Edits to a minibinder against an AbrB/MazE/SpoVT family protein

The surface our binder covers is mostly beta strand, with exposed backbone edges and hydrophobic side chains that continue onto a short helix. It belongs to an AbrB/MazE/SpoVT family DNA-binding domain-containing protein from Actinomycetota.

Here is the target: MLVKSTGVVRKIDELGRIVLPSELRRVFGIHEGDELEISVDGEHIILNKRHDVCLFCSSDEGLVQFKDRKVCGNCAADLGGVIPREVRLDETVGAAG

And here is our starting binder, 80 residues long: GPPPDEVYARLEFIEANGNPSIRISVDAKGATRREKLRAMVRALAAFFYGPDVPYPEDEWFDMFEAAFENGSSATIKSKQ

The binder's three strands pair with the target's backbone, while its first helix sets F47 among target L24, F28, I30 and L47. Every structure we discuss is a computed prediction, and every outcome comes from scoring its interface, with nothing measured. We compare each design with the baseline, the best one so far.

1. We begin with A74V, which scores above the start and becomes the baseline. This third-strand position keeps its backbone hydrogen bond to target I38. Its contacts don't explain the gain, though valine's preference for strands may help.

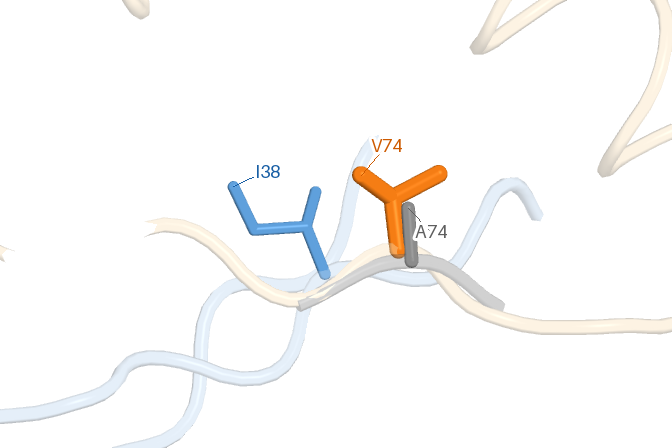
A74V beside target I38, with the old side chain gray, the new one orange and target residues blue. These views use one predicted model apiece and draw its polar contacts as dashes; a bond that most other predictions lack is treated as absent in the text.

2. With Y8F, L11K, F13G and R42L, the modelled interface deteriorates sharply, and the binder cannot be placed reliably. In the baseline, first-strand L11 and F13 cover a hydrophobic patch including target L20, L24 and F28. Adding a charge and removing a ring there probably hurts, but no edit is isolated.

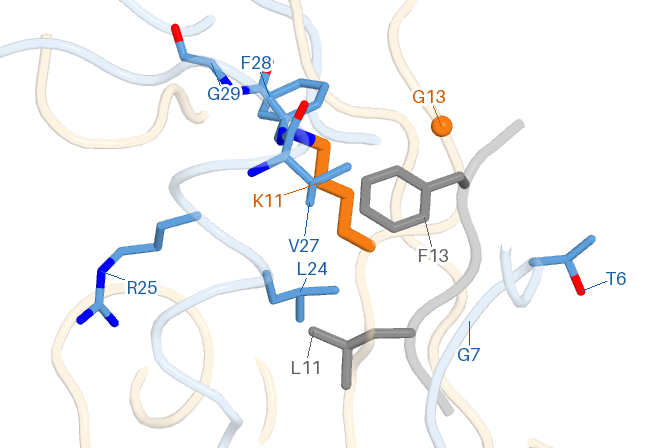
F13G and L11K, overlaid on the earlier pose, near target L24, V27 and F28.

3. The design carrying R10K, A16G, R23M and F48Y scores below the baseline. On the binder's second strand, M23 loses target I46. In its first helix, Y48 trades target I38 for I30, and neighbouring F47 loses its backbone hydrogen bond to target R25. A hydroxyl may sit poorly in these oily surroundings.

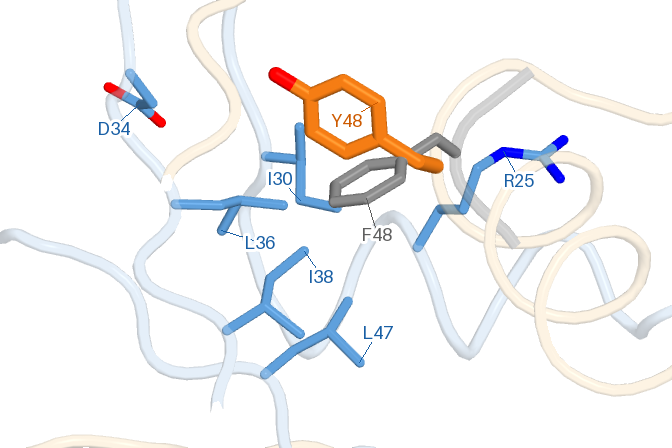
F48Y among target R25, I30, L36 and I38.

4. Now take A39Y and F64L: the modelled interface improves, and both carry forward. In the first helix, Y39 rests against target I12, which alanine only grazed. In the second, L64 keeps phenylalanine's contacts with target I38 and V40, and binder W60 also reaches target I38. Either edit could be improving the hydrophobic fit.

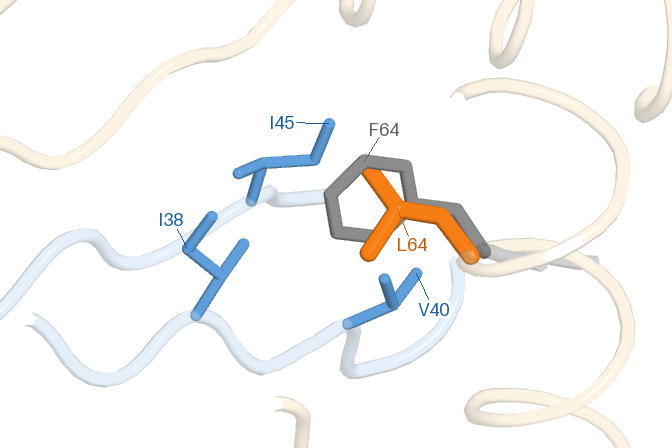
F64L near target I38, V40 and I45.

5. R42E with F47Y scores far below the baseline. Yet both first-helix positions add contacts: E42 meets target R17, and Y47 touches target L20 and hydrogen bonds to the backbone of target L24. Elsewhere, binder I24, W60 and I76 lose hydrophobic contacts, which may outweigh those additions.

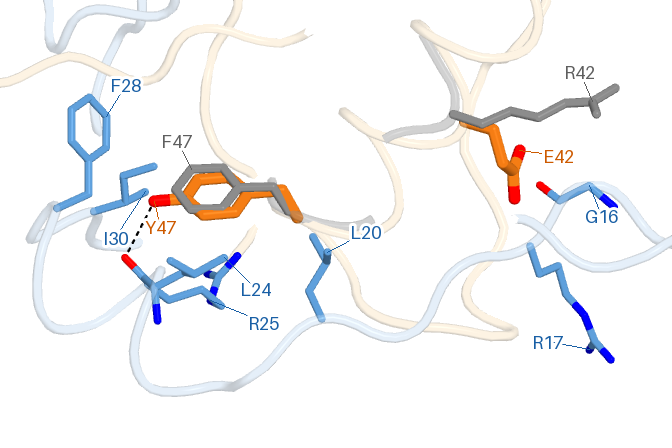
F47Y and R42E with target G16, R17, L24 and F28.

6. Pairing N19K with F48L improves the modelled interface, giving a new baseline. Second-strand K19 forms a salt bridge with target E37, where asparagine made only glancing contacts. L48 draws back from target I30 and L36. The charge pair or reduced crowding could be responsible.

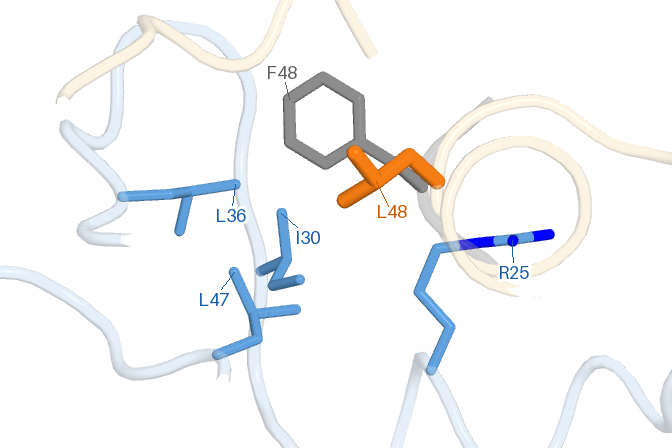
F48L near target R25, I30, L36 and L47.

7. L11V with D52Y scores about level, so the baseline stays. V11 keeps the backbone bond to target V8 and contact with target L20, but no longer reaches target L24. In a binder loop, Y52 leans on target R17 in place of a salt bridge. The effects may be small, or may cancel.

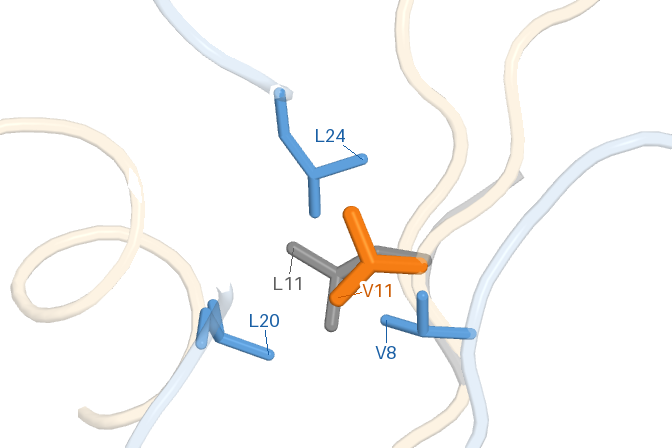
L11V beside target V8, L20 and L24.

8. Under Y8Q and A9K, the modelled interface deteriorates badly. Q8 gives up tyrosine's contacts with target V9 and K11, and binder position 9 switches backbone partner from target R10 to I12. Binder V7 and L11 lose their backbone bonds, suggesting that the first strand slips out of register.

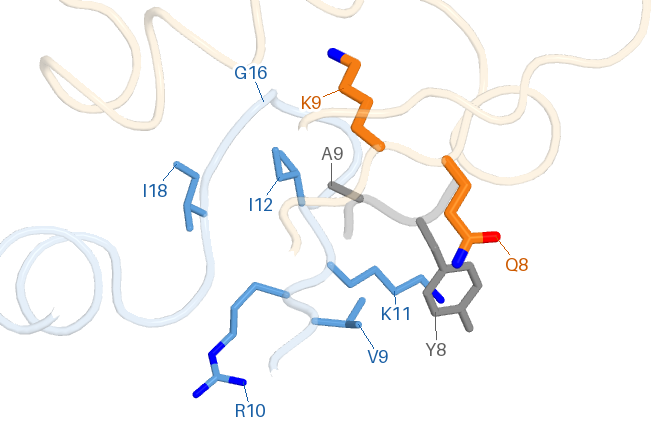
A9K and Y8Q along target V9, R10, K11 and I12.

9. A9Y, I22V, M40W and P51L together score far below the baseline, leaving no trustworthy placement of the binder. In the baseline, A9 lies against target I12, and first-helix M40 against target E43, H44 and I45. Large rings may not fit there, though we can only infer that.

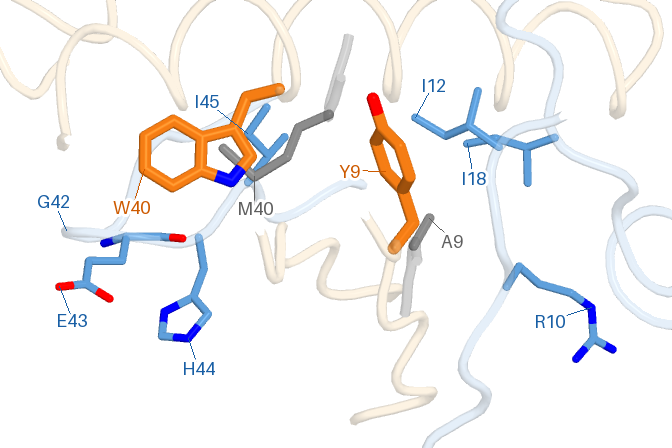
A9Y and M40W with target I12, E43, H44 and I45.

10. With F13L, M40Q, V41I and Q80N, the modelled interface is essentially unchanged, and we keep the baseline. L13 preserves phenylalanine's contacts with target T6, V27 and F28, so a ring seems optional here. Q40 hydrogen bonds to the backbone of target E43, while terminal N80 loses the bond to target E32.

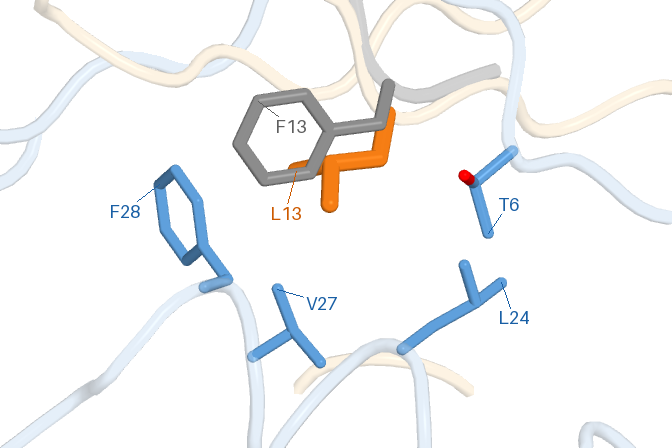
F13L beside target T6, L24, V27 and F28.

11. Next come E15D, S21F, F68R and K77E, which score above the baseline and all carry forward. D15 gains a backbone bond to target K4, and binder N17 gains one to target L2, extending the first strand's pairing. F21 covers target I46, which serine hardly reached. R68 retains target V40, and E77 shifts from target E35 to G33. Longer pairing and added hydrophobic cover are both plausible contributors.

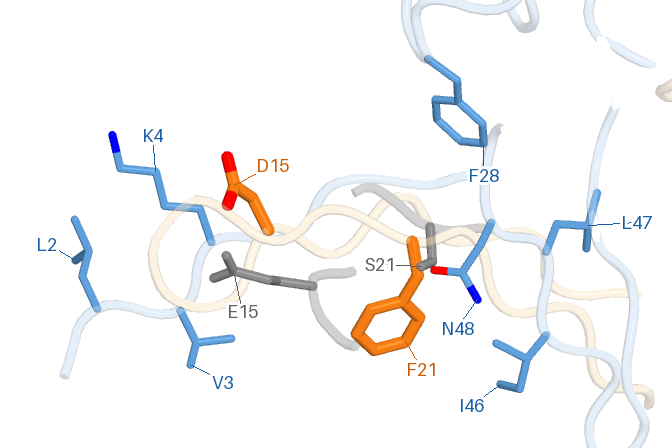
S21F and E15D with target L2, K4 and I46.

12. I22V with K79N scores below this baseline. Second-strand V22 keeps its backbone bond to target L47 but, one carbon smaller, loses target I30. Binder I24 and L44 also lose touch with target L47. Binder loop position 79 only brushes target E32 either way, so suspicion falls on the valine.

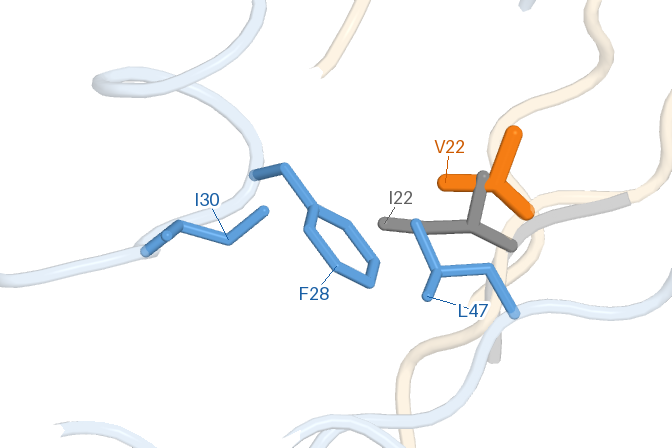
I22V among target F28, I30 and L47.

13. Combine I22V with S78K, and the modelled interface deteriorates. K78 keeps the third strand's backbone bonds to target G33 and D34 and adds contacts with target I30, H31 and E32. But V22 again loses target I30. That repetition points toward isoleucine, although I22V never appears alone.

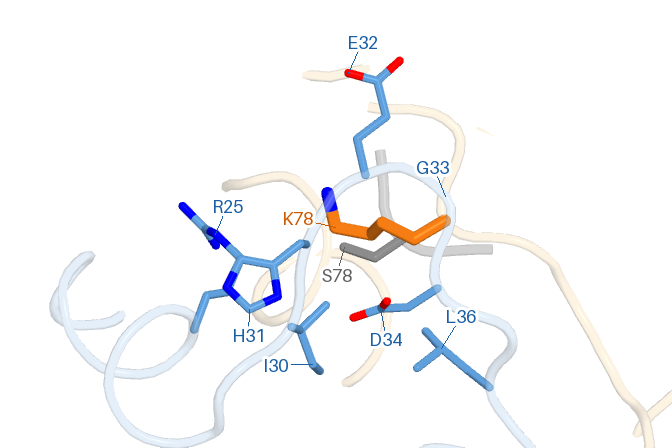
S78K beside target I30, H31, E32, G33 and D34.

14. The design with F47V and E77P scores below the baseline. F47 fills a pocket lined by target L20, L24, R25, F28, I30 and L47, whose walls valine scarcely reaches. P77 loses target G33, and proline generally suits strands poorly. Either could account for the drop.

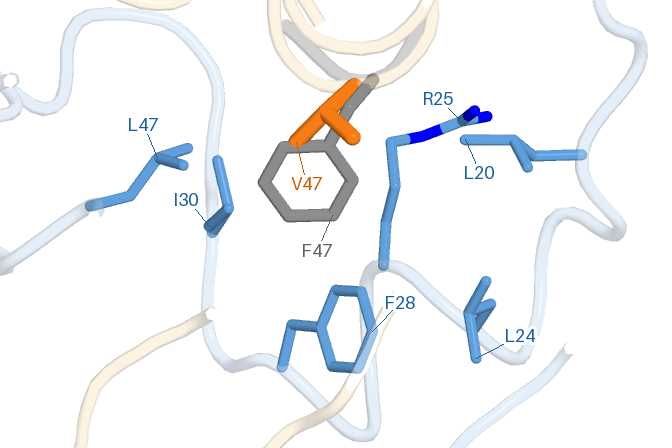
F47V amid target L20, L24, R25, F28, I30 and L47.

15. For M40L with F47Y, the modelled interface deteriorates. L40 keeps target I45 but loses target E43 and H44, while Y47 retains all of phenylalanine's partners. Both designs containing F47Y fare worse, perhaps because burying a hydroxyl is costly, though each carries another edit.

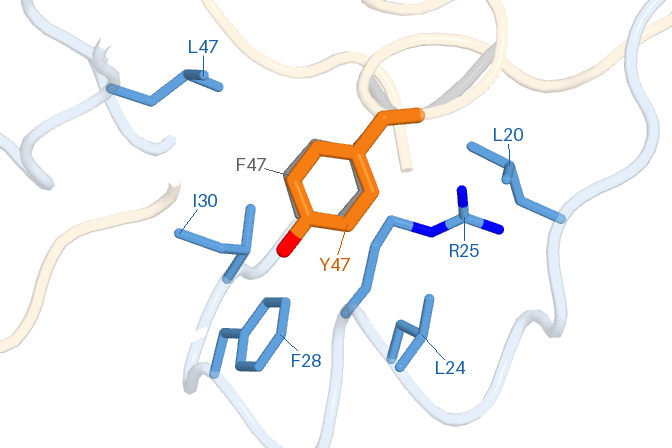
F47Y amid target L20, L24, R25, F28, I30 and L47.

16. F21S and E77K, restoring two starting residues, score below the baseline. S21 largely uncovers target I46, and K77 returns from target G33 to E35. So at least one of binder F21 and E77 appears to contribute.

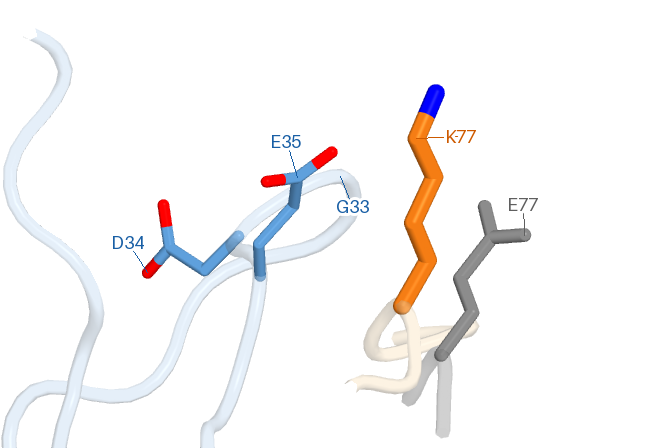
E77K near target G33, D34 and E35.

17. With Y8R, I14Y, D15W and L37F, the modelled interface deteriorates. R8 keeps tyrosine's partners, and each new ring adds contacts. However, binder position 15 moves its backbone bond from target K4 to V3, and binder N17 loses its pairing with target L2. Disturbed strand alignment may cost more than the rings supply.

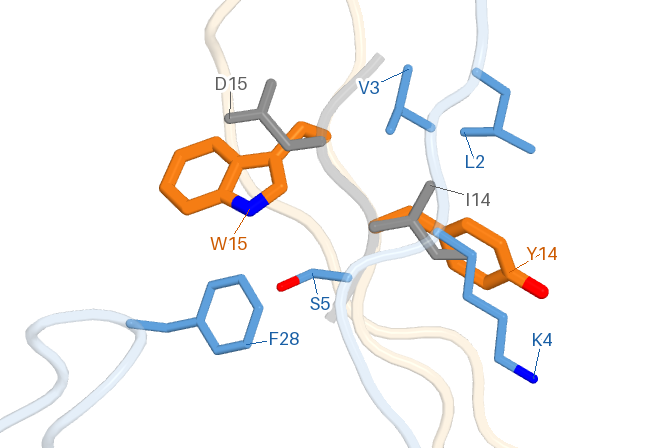
D15W and I14Y with target L2, V3, K4 and F28.

The best overall is design 11, which scores far above the start and carries E15D, N19K, S21F, A39Y, F48L, F64L, F68R, A74V and K77E.

Here is its sequence: GPPPDEVYARLEFIDANGKPFIRISVDAKGATRREKLRYMVRALAAFLYGPDVPYPEDEWFDMLEAARENGSSVTIESKQ

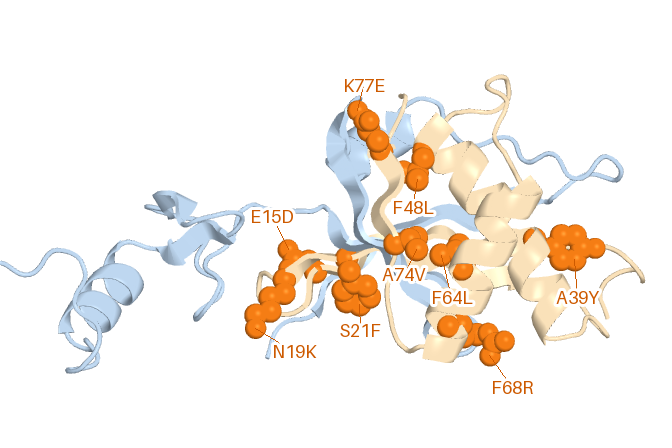
The whole final complex, target pale blue and binder pale orange, with side chains that differ from the start as orange spheres.

So what does this target want? The predictions favor a binder that pairs with its strand edges in register: the first strand and adjoining loops along target L2 to I12, the second at target I45 and L47, and the third along target G33 to I38.

Between those edges, they favor closely fitted hydrophobic side chains. On the binder, that means phenylalanine at 47, isoleucine at 22, a small residue at 9, and nonpolar residues at 11 and 13, where somewhat smaller ones seem tolerated. Rings at binder 21 and 39, covering target I46 and I12, accompany improvements, as do leucines at binder 48 and 64. Only valine at binder 74 shows its benefit alone.

The predictions argue against shrinking binder 22 or 47, adding hydroxyls at binder 47 or 48, and crowding binder 9 or 40, although those lessons all come from combined edits. Extra contacts do not reliably improve predicted binding when strand pairing or hydrophobic fit is lost along the way.